Q: The target is the LexA repressor, with this sequence: MDKIIPIKPQAPADACSGAESFALMVLGDSMLPEFSEGEIIIIEPEGLATDGAYVLAFHHEEWIFRQLRRADDAWRLCPLNPAYPEIDIADLSAVRGVIIQKAKPGRRRALKTYVA

The starting nanobody is: EVQLLESGGGEVQPGGSLRLSCAASGFTVSSYLMSWYRQAPGKQREWVSTITKDGKIYYAESVKGRFTISRDNAKNTLYLQMSSLRAEDTAVYYCAKLEGDVVILSNRFEIYWGQGTLVTVKP

This is the structural model for those sequences.
Amino acid sequence: MDKIIPIKPQAPADACSGAESFALMVLGDSMLPEFSEGEIIIIEPEGLATDGAYVLAFHHEEWIFRQLRRADDAWRLCPLNPAYPEIDIADLSAVRGVIIQKAKPGRRRALKTYVA
Amino acid sequence: EVQLLESGGGEVQPGGSLRLSCAASGFTVSSYLMSWYRQAPGKQREWVSTITKDGKIYYAESVKGRFTISRDNAKNTLYLQMSSLRAEDTAVYYCAKLEGDVVILSNRFEIYWGQGTLVTVKP
Repeated sequence: MDKIIPIKPQAPADACSGAESFALMVLGDSMLPEFSEGEIIIIEPEGLATDGAYVLAFHHEEWIFRQLRRADDAWRLCPLNPAYPEIDIADLSAVRGVIIQKAKPGRRRALKTYVA
Repeated sequence: EVQLLESGGGEVQPGGSLRLSCAASGFTVSSYLMSWYRQAPGKQREWVSTITKDGKIYYAESVKGRFTISRDNAKNTLYLQMSSLRAEDTAVYYCAKLEGDVVILSNRFEIYWGQGTLVTVKP
């Protein structure tokens, strides 16, 4: 058994009890210009993952965040920085939450809200 | 098999110093985002510091200027040099491995954790 502390796949109650939002800090430049390194983003684990939403995903053992796009009858995880590749996904199982807010450190509660 | 083994914790006077070590096996520390977290009694585990595979370093505001994260790639070991220790630094310290575009500020996600090492700063 791994020493990973996963998001609990065995317990549906964890999904219910995990309804609380949580914070991440942005690394790198994959989501420039909208999201800069060092900014704090707030994730709603039970947010609606719709076309255009910004989402947290676990893809190929990496935690990434991207803009979700509907592409015909499939989905795509799209970076805002065109230097990074788009990722085709068949369904939303990799999506682990929706970005609902962003805060910029050092600015007086420069809170920005995103549609869930 | 991924394993993380923290050591170097102990009891120290306020203003003192400790160096924590995290020996890793089953992966190469320089290829991943490596972090320290800590958990005080009765509190949630909180993020302390991160070093990326590129060598960029981040600290929680509460430890900035007092703690230094580093790694030794030849020993496959992550370090946390702690100085100017305060009573509020008393916690179990955990080493963690993850990768991606974010630093996770809570312990709700798939992160490989060590067993922790206790640091006690006397009141």

A: All structures and binding effects here are computational predictions, not experimental measurements.

Q: Numbering each chain sequentially, does changing the binder's lysine 56 to asparagine send binding up, down or flat?

A: Down, by prediction. Lys56, in CDR2, forms a salt bridge with the target's Glu37. Asparagine is shorter and uncharged, but the mutant cannot be placed reliably, so the cause is uncertain.

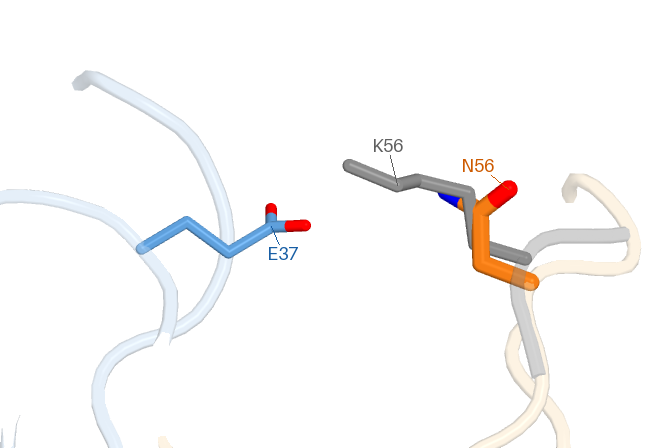
Lysine 56 to asparagine is shown near target Glu37, with the old side chain gray, the new one orange and target residues blue. In every panel, a dashed line is a polar contact in that particular model; the text counts only contacts that most of the models share.

Q: Is isoleucine 104 to arginine worth synthesizing for tighter binding?

A: No, it is predicted to bind worse. Ile104, in CDR3, rests against the target's Leu24. A long, charged side chain may suit that greasy neighbor poorly, though no dependable pose emerges to confirm this.

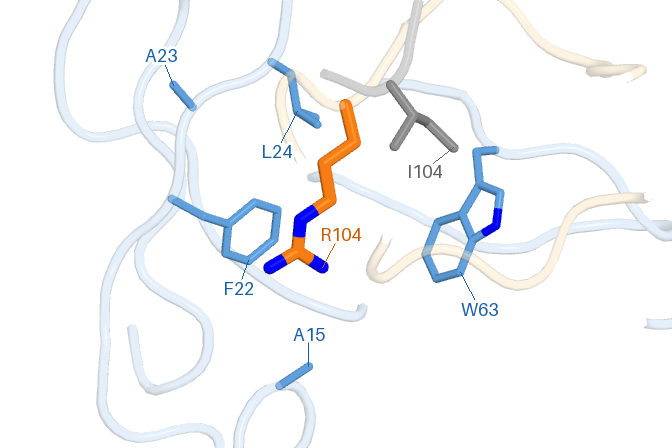
Isoleucine 104 to arginine appears with target Phe22, Ala23, Leu24 and Trp63.

Q: Is binding worse or better with tyrosine 58 to phenylalanine?

A: Better, as modelled. Either ring at this CDR2 position lies against the target's Met25, Leu27 and Glu37, but phenylalanine gives up the hydrogen bond to Glu37. Perhaps that bond does not repay the cost of removing water from the hydroxyl. Phe58 joins the parent sequence, the baseline for comparison.

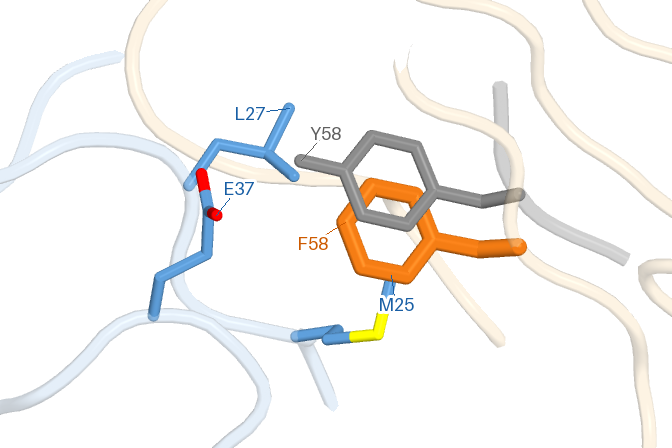
Tyrosine 58 to phenylalanine appears with target Met25, Leu27 and Glu37.

Q: Up, down or flat for leucine 105 to isoleucine?

A: Predicted binding goes down. This CDR3 residue keeps its backbone hydrogen bond to the target's Ala23 and its packing against Ala23 and Leu24, but loses Met25 and Ile40. Branching nearer the backbone seems to fit this hydrophobic patch less well.

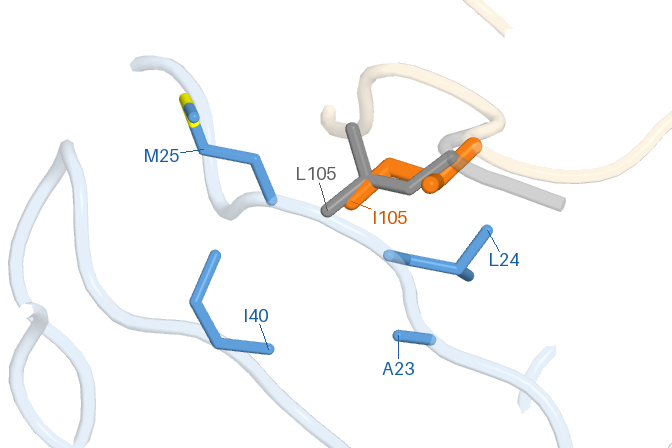
Leucine 105 to isoleucine is drawn with target Ala23, Leu24, Met25 and Ile40.

Q: Would aspartate 101 to valine be worth making?

A: No, expect far worse binding. Asp101, in CDR3, forms a salt bridge with the target's Arg66, hydrogen-bonds to Ser30, touches Ile64, and pairs its backbone with Leu27 and Trp63. Valine cannot supply the polar side-chain interactions, which may explain why the mutant has no reliable pose.

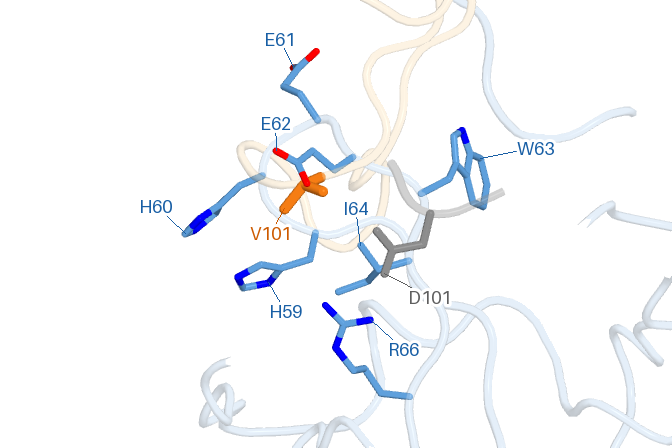
Aspartate 101 to valine is overlaid on the parent's pose, with target Trp63, Ile64 and Arg66.

Q: Is aspartate 101 to histidine worse or better?

A: Far worse, the prediction says, with no trustworthy placement. Histidine can form hydrogen bonds, but it is bulkier and lacks the negative charge that appears to suit the target's Arg66.

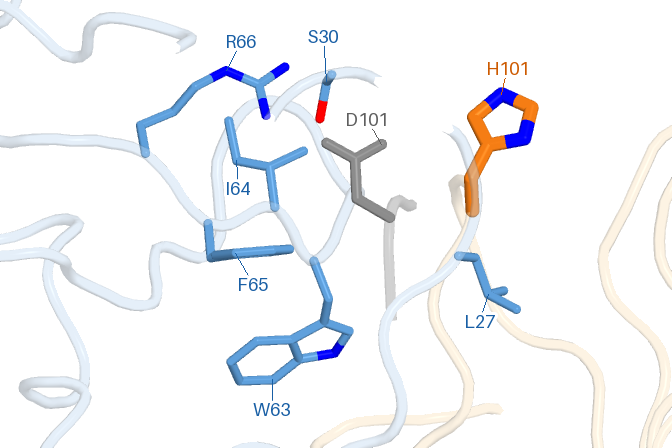
Aspartate 101 to histidine is overlaid on the parent's pose, with target Leu27, Ser30 and Arg66.

Q: Does aspartate 101 to leucine move binding up, down or neither?

A: Far down, as computed, and the complex is uncertain. Leucine resembles aspartate in its branching but offers the target's Ser30 and Arg66 only hydrocarbon, suggesting that shape alone is insufficient.

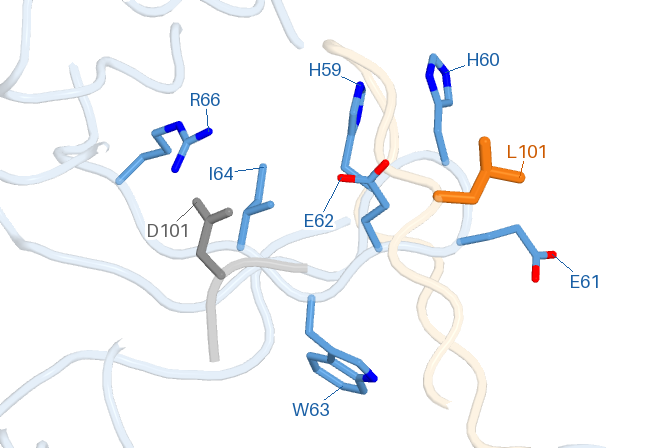
Aspartate 101 to leucine is overlaid on the parent's pose, with target Glu62, Trp63 and Arg66.

Q: Is serine 106 to valine worth synthesizing?

A: No, it is expected to bind worse. Both residues at this CDR3 position only graze the target's Phe22 and Ala23, so the contacts do not explain the drop.

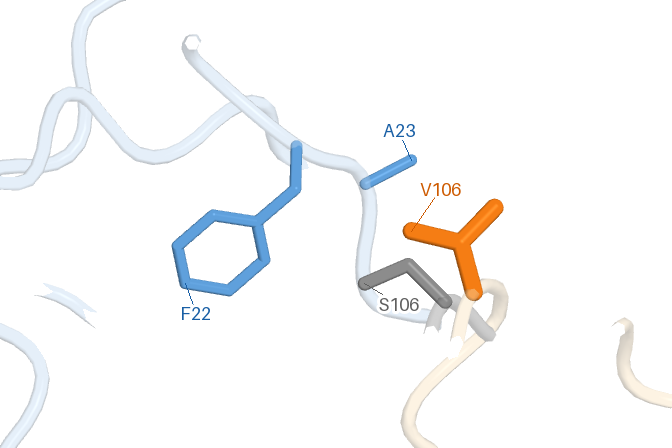
Serine 106 to valine appears beside target Phe22 and Ala23.

Q: Worse or better with aspartate 101 to threonine?

A: Predicted binding is far worse, and no convincing pose results. Threonine's hydroxyl could in principle bond to the target's Ser30, but it cannot replace the salt bridge to Arg66. Polarity without charge apparently falls short.

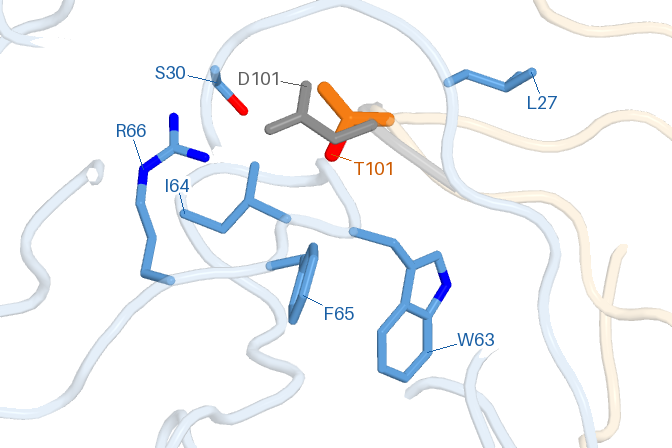
Aspartate 101 to threonine is drawn with target Ser30, Trp63 and Arg66.

Q: Up, down or flat with aspartate 101 to isoleucine?

A: Sharply down, by prediction. The binder sits differently, with Ile101 only brushing the target's Lys8 and making none of aspartate's bonds. Together, the substitutions here suggest that the carboxylate holds CDR3 in position.

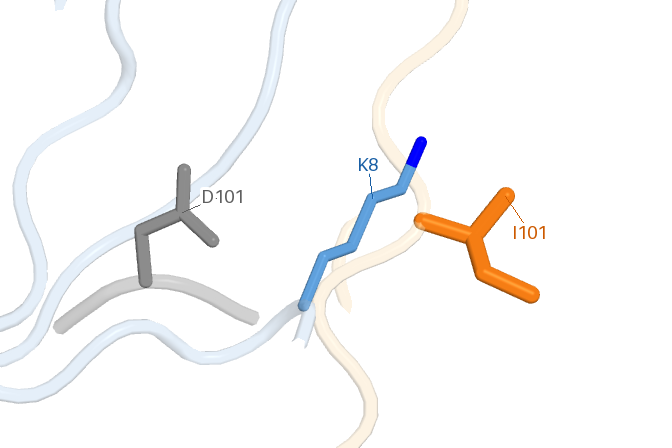
Aspartate 101 to isoleucine appears near target Lys8, with the parent overlaid on the mutant's pose.

Q: For tighter binding, should I make phenylalanine 109 to tyrosine?

A: Probably not; predicted binding looks unchanged. In the parent sequence's model, Phe109 of CDR3 just skims the target's Pro9, whereas tyrosine lies against Pro9, Phe22, Leu56, Trp63 and Arg96. The cost of burying its hydroxyl may offset the added packing.

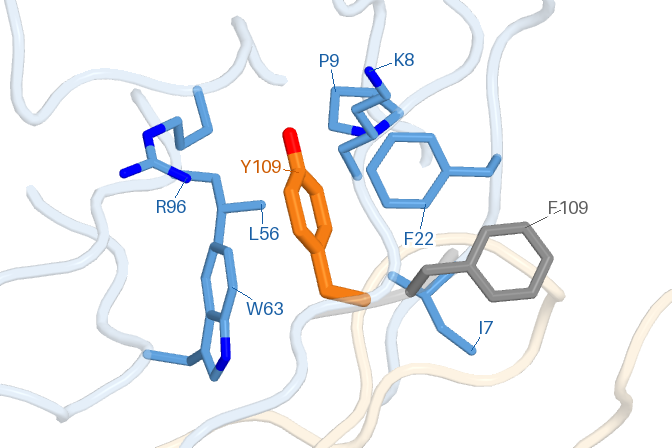
Phenylalanine 109 to tyrosine appears among target Pro9, Phe22, Leu56, Trp63 and Arg96.

Q: Is binding worse or better with phenylalanine 109 to leucine?

A: Better, as computed. Leucine trades the glancing contact with the target's Pro9 for the hydrophobic cluster of Phe22, Leu56 and Trp63. Phenylalanine also reaches that cluster in the starting design, so leucine's advantage may be an easier fit. Leu109 enters the parent sequence.

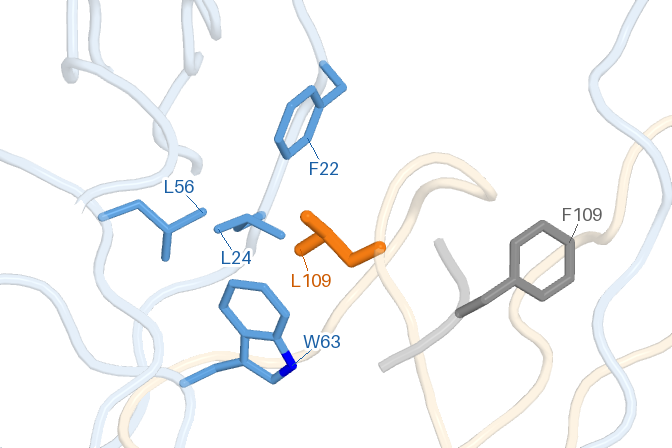
Phenylalanine 109 to leucine appears with target Phe22, Leu56 and Trp63, the parent overlaid on the mutant's pose.

Q: Does threonine 52 to leucine send binding up, down or flat?

A: Far down, in the prediction. Thr52, in CDR2, has no consistent target contact. Leucine reaches the target's Leu27, while the binder's Tyr112 loses touch with the target's Pro6. The larger side chain may crowd the interface and shift the binder.

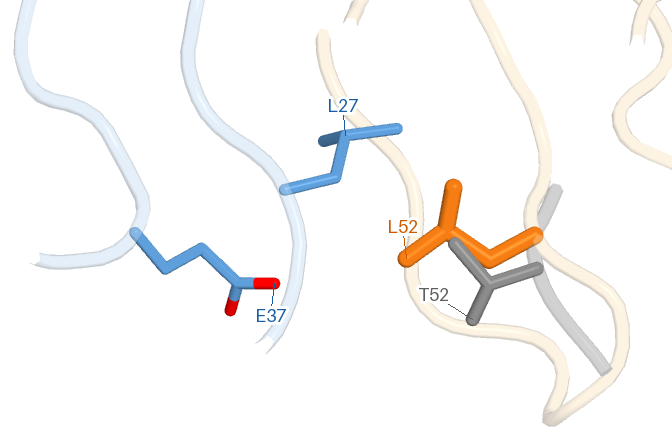
Threonine 52 to leucine is shown with target Leu27 and Glu37.

Q: Is glutamate 99 to serine worth synthesizing?

A: Yes, likely worth it, since predicted binding improves. Glu99, in CDR3, puts a negative charge close to the target's Glu62. Serine presumably relieves that repulsion while still touching Glu62 and keeping the backbone hydrogen bond to the target's Trp63. The gain comes although binder Asp101 and Tyr112 lose packing against target Phe65 and Pro6, respectively. The parent sequence takes on Ser99.

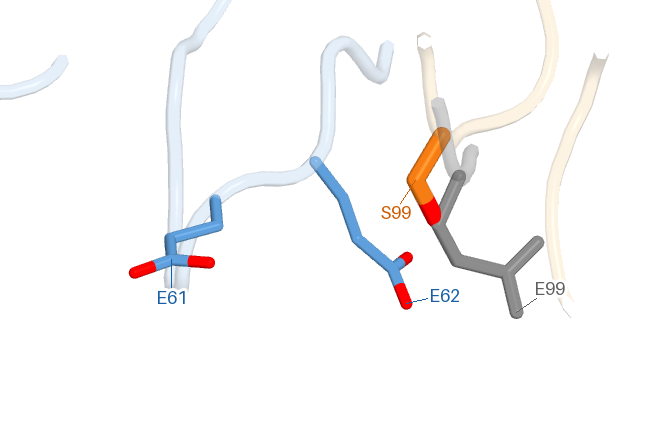
Glutamate 99 to serine appears beside target Glu61 and Glu62.

Q: Worse or better with serine 99 to histidine?

A: Worse, as modelled. Histidine keeps serine's contacts and adds a hydrogen bond to the target's Glu62, and binder Glu110 gains contact with target Pro9. These additions do not explain the decline, but they caution against judging by contacts alone.

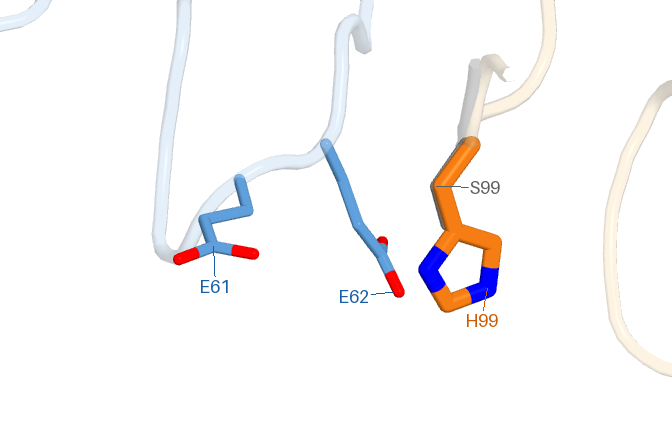
Serine 99 to histidine is drawn with target Glu61 and Glu62.

Q: Up, down or flat for leucine 109 to isoleucine?

A: Computed binding goes down. Isoleucine still meets the target's Phe22 and Trp63 but misses Leu56, and the binder's Ile104 loses contact with Trp63. As at position 105, moving the branch toward the backbone seems to spoil the fit.

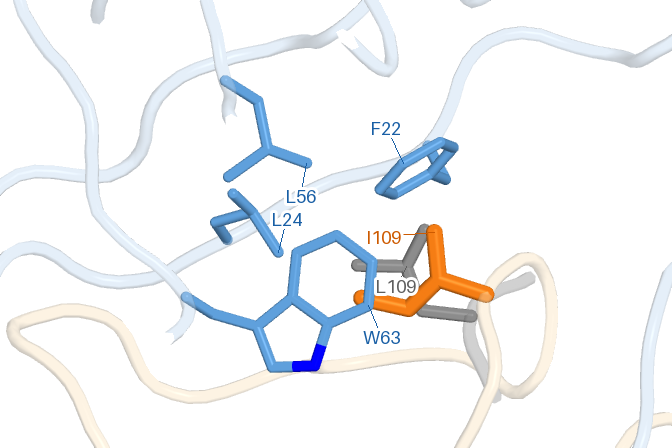
Leucine 109 to isoleucine appears among target Phe22, Leu24, Leu56 and Trp63.

Q: Would isoleucine 104 to proline be worth making?

A: Yes, it is predicted to bind far better. Ile104 rests against the target's Leu24 and Trp63, whereas proline only brushes Ala23 and Leu24. Elsewhere, binder Leu109 gains target Leu24 and binder Glu110 gains target Pro9, while binder Leu105 and Arg108 lose packing against target Met25 and Glu20, respectively. Proline's own contacts hardly account for the gain. Its ring restricts the backbone, so it may hold CDR3 in a shape suited to the target. Pro104 joins the parent sequence.

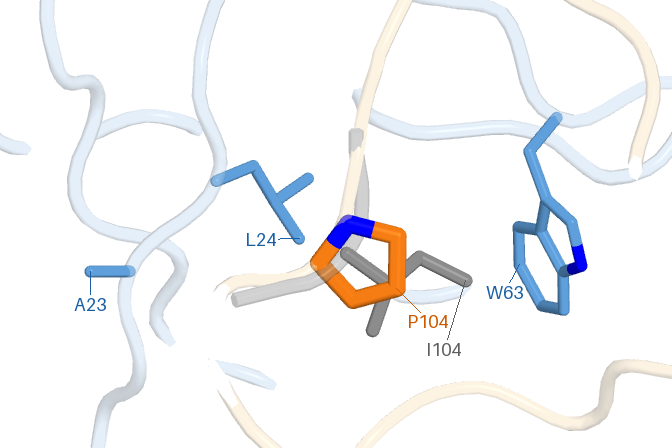
Isoleucine 104 to proline is shown with target Ala23, Leu24 and Trp63.

Q: Is binding worse or better with lysine 56 to leucine?

A: Neither; it is predicted to be about the same, and Lys56 stays. Leucine loses the salt bridge to the target's Glu37 and scarcely reaches that residue. The bridge therefore looks dispensable, and asparagine's poorer showing may reflect something else, such as its lack of an extended hydrocarbon portion.

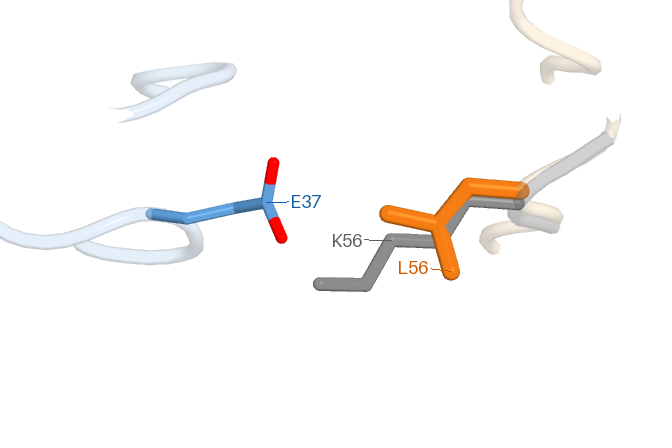
Lysine 56 to leucine appears beside target Glu37.

Q: Up, down or flat with isoleucine 111 to alanine?

A: Flat, by prediction, so the parent sequence keeps Ile111. This CDR3 residue only skims the target's Lys8, Pro9, Gln10 and Trp63, while alanine makes a backbone hydrogen bond with Gln10. The larger side chain seems to contribute little.

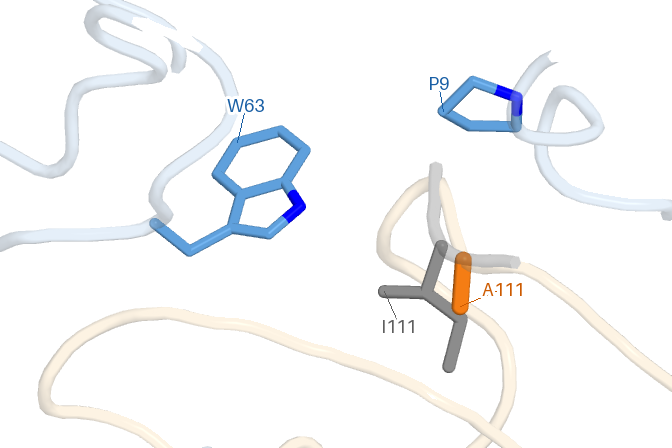
Isoleucine 111 to alanine is drawn with target Pro9 and Trp63.

Q: Which design ranks best overall?

A: The one combining tyrosine 58 to phenylalanine, glutamate 99 to serine, isoleucine 104 to proline and phenylalanine 109 to leucine. It is predicted to bind far better than the start, with a confidently modelled interface. Its sequence is: EVQLLESGGGEVQPGGSLRLSCAASGFTVSSYLMSWYRQAPGKQREWVSTITKDGKIFYAESVKGRFTISRDNAKNTLYLQMSSLRAEDTAVYYCAKLSGDVVPLSNRLEIYWGQGTLVTVKP

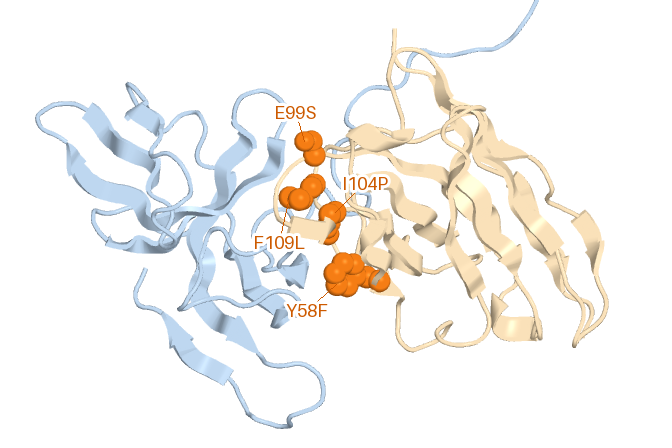
The whole final complex shows the target in pale blue, the binder in pale orange and the changed side chains as orange spheres.

Q: What does this target want from a binder?

A: The predictions favor a CDR3 that pairs its backbone with the target's, joining binder residues 99, 101, 103 and 105 to target Trp63, Leu27, Met25 and Ala23. Asp101 appears to anchor it through the target's Arg66 and Ser30, and every replacement tried fares far worse.

Around that anchor, they favor well-fitted hydrophobic side chains. Binder Val102 and Val103 cover target Leu24, Met25, Leu27, Trp63 and Phe65, while binder Leu105 reaches target Ile40 and binder Leu109 meets target Phe22 and Trp63. Outside CDR3, the binder's Leu33, Trp47 and Phe58 gather around the target's Met25 and Leu27. Proline is preferred at binder position 104, and small, neutral serine at 99, while 56 accepts lysine or leucine and 111 isoleucine or alanine.

In the binder, the predictions argue against giving up Asp101, and against leucine at 52, asparagine at 56, glutamate or histidine at 99, arginine at 104, valine at 106, and isoleucine in place of leucine at 105 or 109.